# Substitutions in an antibody Fv against a bacterial six-bladed beta-propeller

Target, a bacterial six-bladed beta-propeller: MARGKMEPRMKRLLTTGLLALGLLALSSGWGHALPIKTEILNPQKKMIGRAHVYIDYVELLDPAEQLKGRVGFVKADGRFQLFIVRDGDKQEWVGRAANRRLYDTKGKLLALYDWTTFWVYVYTPEGEKLGQARCLSFRGICAAGVASYLTGLLEPQ

Starting heavy and light chains, each numbered sequentially: VH: QVQLVQSGAEVKKPGSSVKVSCKASGYTFTIYDISWVRQAPGQGLEYLGYIYPSDGYTNYNDKFKGRVTITADKSTSTAYMELSSLRSEDTAVYYCARDGYLDYYGDFNVWGQGTMVTVSS VL: DVVMTQSPLSLPVTLGQPASISCRSSQSLEDIDAPPQLYWFQQRPGQSPRRLIYKASYRASGVPDRFSGSGSGTDFTLKISRVEAEDVGVYYCMQANYEPITFGQGTKLEIK

A model of the two together, with the target as the first chain:
């Protein structure tokens, strides 16, 4: 399957970096300073990564806080499409997510995820648990980021 | 059978403290959040806060911050809610509720029976 | 805090007739590619609350299919297609998109 075309918003994310809207988040009645920071846990509840969640994107980091990738989104025709970018010498689009499913650029399903009140849980398509994280706000991009981290999508290969 | 069983009714004087217990059974205590909610007589529900027993993480409603403390004892599978500096308007039924695990129906699906706390002179 | 406003606060209904309860939030519960964390609870006289609906439209296990939830953004609705005697009680909406979690004032459903 051919790699999908990059949306203009994804190109802007890759060339300009971060969208920092901390003042808008505070003024909108949201009670916590951005980013919201959470830990990514494996099935044994060991912390193996971190997510830093902003209004429009999430950063995924290893335990030493080295940036591994980002998740952004596009909304068109009333639908969200989340895009996952690996960090490195050059930033590379490596996957898509929507409707609780994570895909690679070839359209292969990599993970399923869902939320409770305070948690996101991530599974392989076969139902094997990959891990969890607390996703309290901005749950869609938080969950896609956590899933991208837990599936190894953000590792060079 | 998942159960949450709360401690009995209490009568307290203004300015004192109350500690309500919530004993869990029938599931793995450490991996479900426990939330606390109260209901004054003839009134609606009001959220107090929660605890994740595995690591002790808590979050409180700012209205009660400084007066409410939520704790968990993993060895007894029991959560506690302590409310200090009691006032007559703290008279209410206090509920614990289980939350936050990965089943399709985990959120607020099991409630304790409630504990009446009466604050009067 | 997000204010949840229910309407009506009192709802007398004839047995077998439909009922509809509105819940409006002071802030949008829309999230990027995630369902609203909007819940409906039923509290029968003298009982603890019982979850009816989660994520705005998903019916909890053991809840009769005459109950349904809908809505998005700031406007949400609980519907009972045919009211039965055991449906008497107070109905609450709750949002968990923003901390602190907040409840609506409640809607008391009574049989005429």
């Amino acid at each position: 399957m051919a790699r999908g075309k990059m949306e203009p918003r994804m190109k802007r994310l890759l060339t300009t970096g971060l969208l920092a809207l901390g003042l808008l988040a505070l003024s909108s009645g949201w009670g916590h300073a951005l980013p919201i920071k959470t830990e990514i846990l494996n099935p044994q509840k060991k912390m193996i990564g971190r997510a830093h969640v902003y209004i429009d994107y999430v950063e995924l980091l290893d335990p030493a806080e080295q940036l591994k990738g980002r998740v952004g989104f596009v909304k068109a025709d009333g639908r969200f499409q989340l895009f996952i970018v690996r960090d490195g010498d050059k930033q590379e689009w490596v996957g898509r997510a929507a409707n609780r499913r994570l895909y690679d650029t070839k359209g292969k399903l990599l993970a399923l995820y869902d939320w409770t009140t305070f948690w996101v849980y991530v599974y392989t398509p076969e139902g094997e648990k990959l891990g969890q994280a607390r996703c309290l706000s901005f749950r869609g991009i938080c969950a896609a980021g956590v899933a991208s981290y837990l599936t190894g999508l953000l590792e060079p290969q | 059978q998942v159960q949450l069983v709360q401690s009995g009714a209490e009568v307290k004087k203004p300015g004192s403290s109350v500690k309500v217990s919530c004993k869990a059974s029938g599931y793995t205590f450490t991996i479900y959040d426990i939330s606390w909610v109260r209901q004054a007589p003839g009134q609606g529900l009001e959220y107090l806060g929660y605890i994740y027993p595995s690591d002790g993480y808590t979050n409180y409603n700012d209205k009660f911050k400084g007066r409410v403390t939520i704790t968990a004892d993993k060895s007894t599978s029991t959560a506690y809610m302590e409310l200090s500096s009691l006032r007559s308007e703290d008279t209410a039924v206090y509920y614990c509720a289980r939350d936050g695990y990965l089943d399709y129906y985990g959120d607020f699906n099991v409630w304790g029976q409630g504990t009446m706390v009466t604050v009067s002179s | 805090d997000v204010v949840m406003t229910q309407s009506p606060l009192s709802l007398p209904v004839t047995l077998g007739q439909p009922a509809s309860i509105s819940c409006r939030s002071s802030q949008s519960l829309e999230d990027i590619d995630a369902p609203p964390q909007l819940y409906w609870f039923q509290q029968r006289p003298g009982q603890s609350p019982r979850r009816l609906i989660y994520k705005a439209s998903y019916r909890a296990s053991g809840v009769p299919d005459r109950f349904s939830g809908s809505g998005s953004g700031t406007d949400f609705t609980l519907k009972i297609s045919r009211v039965e005697a055991e449906d008497v009680g107070v109905y609450y909406c709750m949002q968990a998109n923003y901390e602190p979690i907040t409840f609506g004032q409640g809607t008391k459903l009574e049989i005429k």

All structures were modeled, and every effect on binding is a prediction drawn from them rather than a measurement.

## The CDR3 loops and their neighbors

Round 1 combined heavy Ser35→Gly with light Gln37→Ser and Tyr98→Ala, and was computed to be unfavorable. Light Gln37 had rested against target Arg139, heavy Ser35 had only grazed target Phe118, and light Tyr98 had no consistent partner. The variant could not be placed reliably, so lost packing at target Arg139 is only a possible cause.

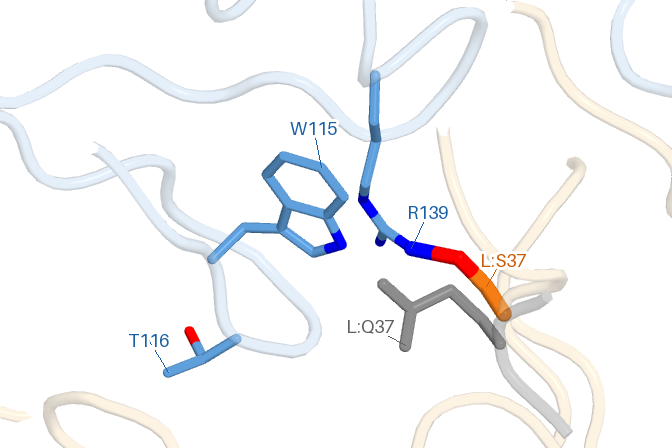
Light Gln37→Ser near target Trp115, Thr116 and Arg139, with the old side chain gray, the new one orange and target residues blue. Each close-up shows one of several predicted models, with close polar atoms joined by dashes; the text goes by what most predictions agree on, which may be fewer bonds.

In round 2, heavy Tyr52→Lys, Asp99→Gln and Asp107→Tyr were computed to be strongly unfavorable. Both aspartates had hydrogen-bonded to target Thr117, while heavy Tyr52 had lain against target Trp119. No dependable pose emerged, but larger replacements for both acids may have disrupted the polar contacts.

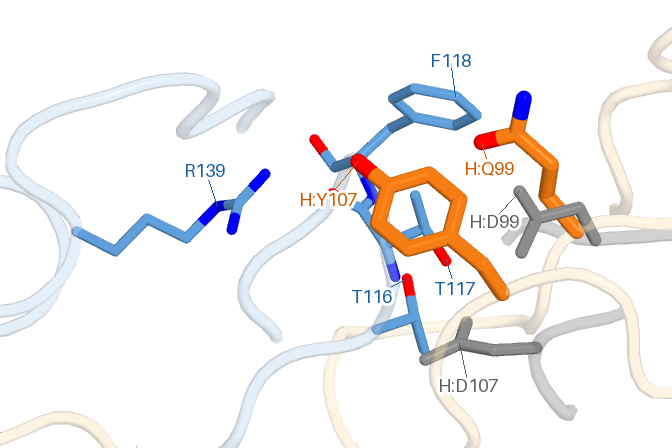
Heavy Asp107→Tyr and Asp99→Gln overlaid on the parent pose, with target Thr116, Thr117 and Phe118.

Heavy Leu102→Arg and Asp107→Asn, with light Asp33→Asn, made up round 3 and were computed to be highly unfavorable. Heavy Leu102 had contacted target Tyr121, and the heavy and light aspartates had hydrogen-bonded to target Thr117 and the Asn99 backbone, respectively. Amides accept hydrogen bonds less strongly than carboxylates, which might have contributed, although the new geometry was uncertain.

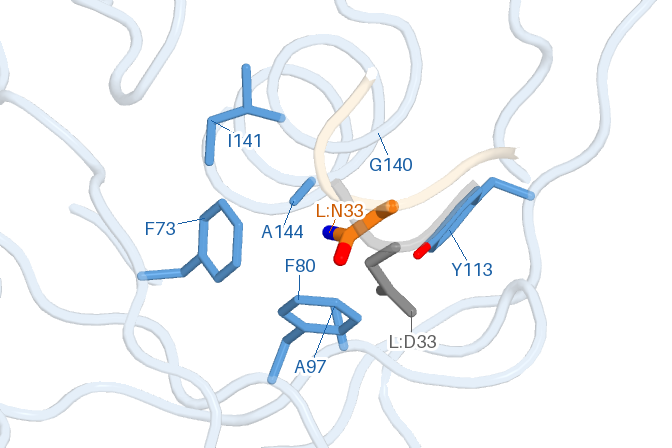
Light Asp33→Asn among target Phe73, Phe80, Ala97 and Tyr113.

Round 4 introduced heavy Asp99→Ser with light Gln37→Ile and Glu99→Tyr, a set computed to be favorable that replaced the start as the parent sequence. Where the glutamate had scarcely reached target Leu136, light Tyr99 packed against target His32 and Leu136 and made a backbone hydrogen bond to Ser137. Light Ile37 kept the contact with target Arg139, while heavy Ser99 gave up the bond to target Thr117. The salt bridge to target Arg134 passed from heavy Asp33 to heavy Asp55. The added aromatic packing plausibly outweighed the losses, though no substitution was tested alone.

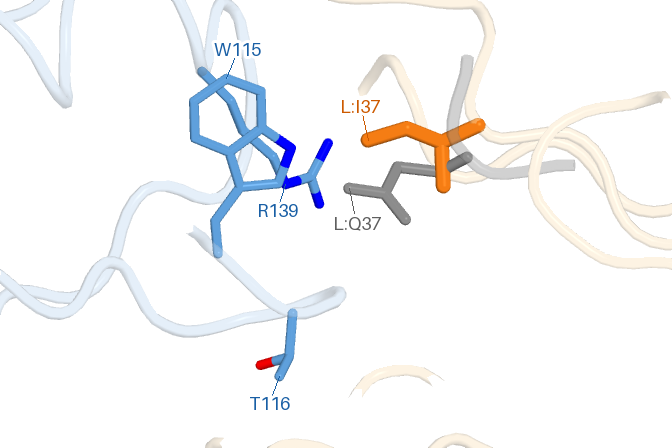
Light Gln37→Ile beside target Trp115, Thr116 and Arg139.

## Packing around target Phe118, Leu136 and Phe138

For round 5, heavy Tyr50→Phe and light Ile37→Glu were computed to be strongly unfavorable. The tyrosine had covered target Phe118 and Leu136, and the isoleucine had touched target Arg139. Although glutamate could in principle pair with that arginine, no reliable complex was obtained. Either the new charge or the missing hydroxyl may have been responsible.

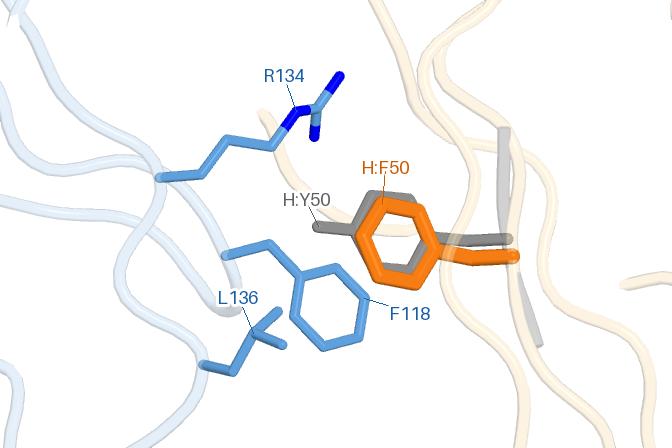
Heavy Tyr50→Phe with target Phe118, Arg134 and Leu136.

Pairing heavy Asp107→Tyr with light Tyr99→Glu in round 6 was computed to be very unfavorable. The pair removed an acid bonded to target Thr117 and the ring that lay against target His32 and Leu136. Both losses could have mattered, but the variant's placement was unresolved.

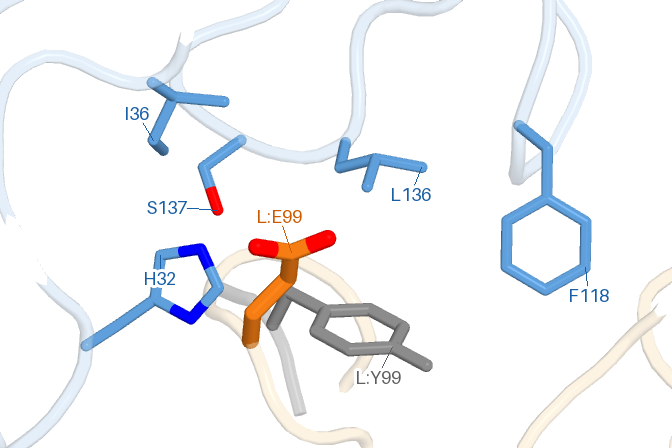
Light Tyr99→Glu overlaid on the parent pose, with target His32, Phe118, Leu136 and Ser137.

Round 7, heavy Ser99→Thr with light Tyr98→Leu, was computed to be roughly neutral, and the parent sequence was retained. Threonine met target Phe118 as serine had. Leucine kept the contact with target Trp30 but lost Phe138, suggesting that a ring at light 98 was dispensable here.

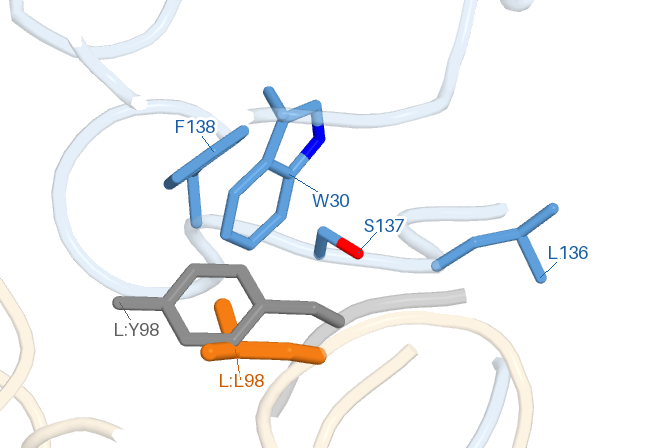
Light Tyr98→Leu near target Trp30 and Phe138.

## Light CDR1 and heavy CDR2

In round 8, heavy Ser35→Arg and light Ile32→Leu were computed to be strongly unfavorable. Light Ile32 had nestled among target Asp56, Phe73, Phe80 and Ile141, and heavy Ser35 had lain at the edge of target Phe118. Without a trustworthy pose, altered branching in the largely hydrophobic patch and crowding by arginine both remained possible explanations.

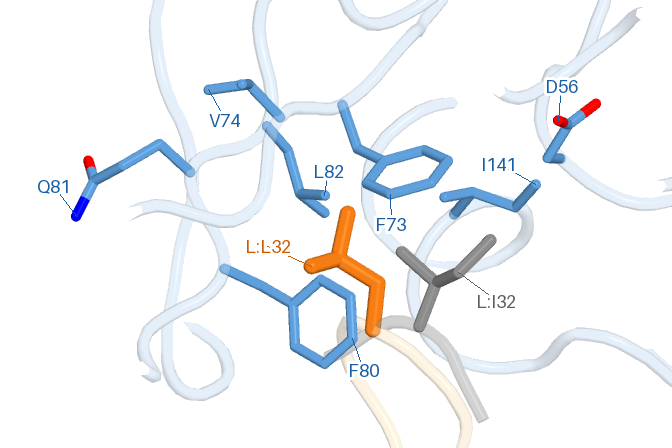
Light Ile32→Leu overlaid on the parent pose, with target Asp56, Phe73, Phe80 and Ile141.

Heavy Tyr52→Asp and light Ile37→Gln, in round 9, were computed to be favorable and entered the parent sequence. The tyrosine had packed against target Trp119 and hydrogen-bonded to Lys45. The aspartate instead hydrogen-bonded to target Trp119 and formed a salt bridge with Arg134, and the restored light Gln37 hydrogen-bonded to target Arg139. Elsewhere, heavy Asp103 gained a salt bridge to target Arg100, while heavy Leu102 left target Tyr121. Better polar pairing with the target's arginines probably underlay the gain.

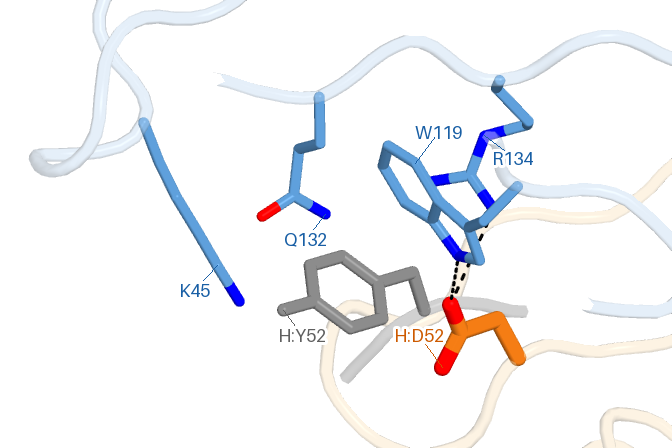
Heavy Tyr52→Asp with target Lys45, Trp119 and Arg134.

Round 10 brought light Ile32→Val, Gln37→Arg and Pro100→Ser, together computed to be highly unfavorable. No clear binding mode was found. Valine may have underfilled the site formed by target Phe73, Phe80 and Ile141, and arginine may have been repelled by target Arg139, the glutamine's former partner. The proline had made no lasting contact but could have shaped its loop.

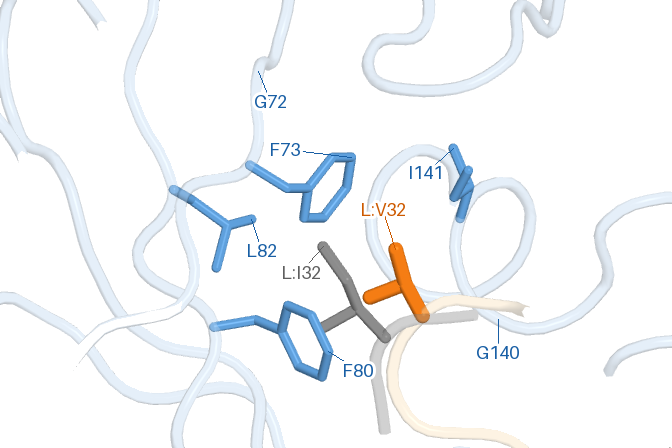
Light Ile32→Val among target Phe73, Phe80 and Ile141.

With heavy Asn59→Glu and light Ser28→Arg, round 11 was computed to make little difference, and neither was kept. Heavy 59 touched target Leu136 before and after, while light 28 had no steady partner in either form.

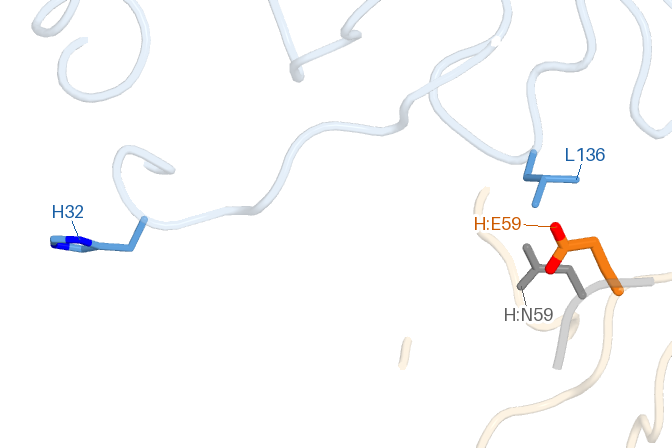
Heavy Asn59→Glu beside target His32 and Leu136.

Light Asp31→Ser, Ala34→Ser and Tyr98→Phe, in round 12, were computed to be strongly unfavorable. Light Asp31 had hydrogen-bonded to the backbone of target Arg139, Gly140 and Ile141, whereas serine merely brushed target Phe80. Light 34 and 98 stayed against target Trp115 and Phe138, respectively, but heavy Asp52 and Asp55 lost their salt bridges to target Arg134. Losing a carboxylate suited to consecutive backbone amides is a plausible cause, though it was not isolated.

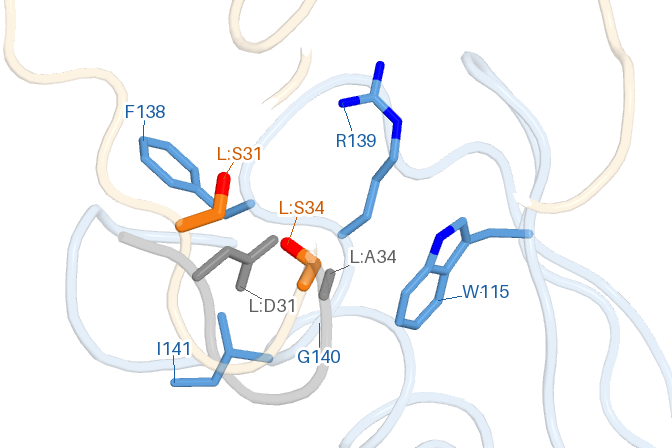
Light Asp31→Ser and Ala34→Ser with target Trp115 and Phe138 through Ile141.

## Polar contacts at target Thr117 and Asn99

Round 13 paired heavy Ser99→Asp with heavy Asp107→Ser and was computed to be favorable, giving a new parent sequence. Heavy Asp99 regained its hydrogen bond to target Thr117, while heavy 107 went from bonding that threonine to hardly touching it. Heavy Leu102 also returned to target Tyr121. The site may prefer a single acid, presented from heavy 99.

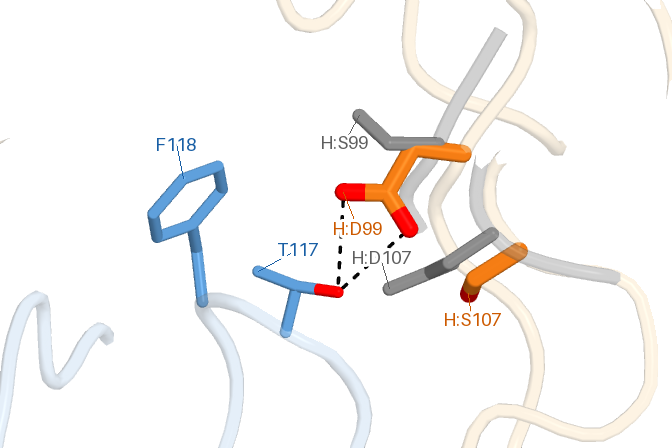
Heavy Ser99→Asp and Asp107→Ser near target Thr117 and Phe118.

In round 14, light Asp33→Asn and Tyr99→Leu were computed to be very unfavorable and were not retained. Light Asp33 had hydrogen-bonded to target Tyr113 and the backbone of Asn99 and Arg100, and light Tyr99 had spanned target His32, Phe118 and Leu136. The variant lacked a credible pose, so weaker hydrogen bonding and reduced packing could not be told apart.

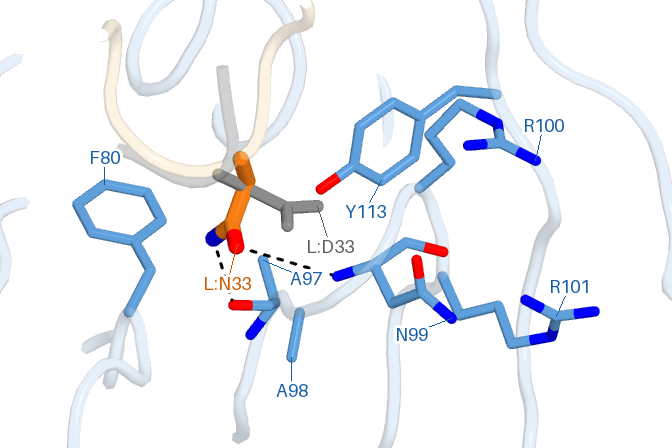
Light Asp33→Asn with target Ala98, Asn99, Arg100 and Tyr113.

## The interface as a whole

The best design came from round 13 and was computed to be far more favorable than the start, differing from it by heavy Tyr52→Asp, heavy Asp107→Ser and light Glu99→Tyr.

Final design: VH: QVQLVQSGAEVKKPGSSVKVSCKASGYTFTIYDISWVRQAPGQGLEYLGYIDPSDGYTNYNDKFKGRVTITADKSTSTAYMELSSLRSEDTAVYYCARDGYLDYYGSFNVWGQGTMVTVSS VL: DVVMTQSPLSLPVTLGQPASISCRSSQSLEDIDAPPQLYWFQQRPGQSPRRLIYKASYRASGVPDRFSGSGSGTDFTLKISRVEAEDVGVYYCMQANYYPITFGQGTKLEIK

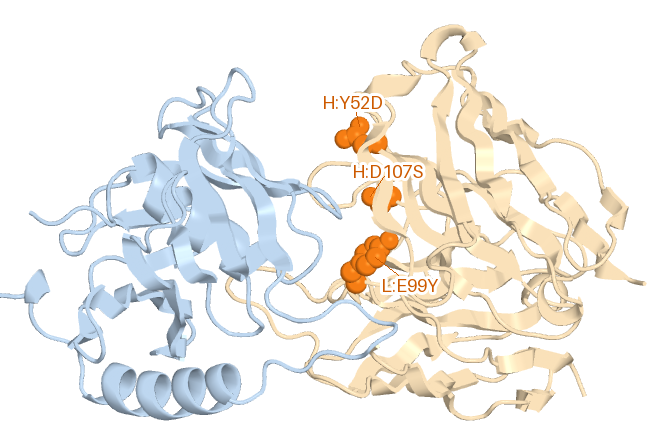
The final complex, with the target pale blue, the binder pale orange and side chains that differ from the start as orange spheres.

Because substitutions always came in groups, preferences at single positions are inferences. On the light chain, the predictions favored aspartates at 31 and 33 to engage the backbone of target loops, isoleucine at 32 against target Phe73, Phe80 and Ile141, and tyrosine at 99 across target His32, Phe118 and Leu136. On the heavy chain, they favored aspartates at 52 and 55 facing target Arg134, and aspartate at 99 with serine at 107 beside target Thr117, with heavy Tyr50 and Leu102 supplying packing. Light 28, light 98 and heavy 59 appeared tolerant of change. The predictions argued against combinations that put a charge at light 37, added bulk at heavy 35 or 107, reshaped light Ile32, neutralized its flanking aspartates, or removed the ring at light 99.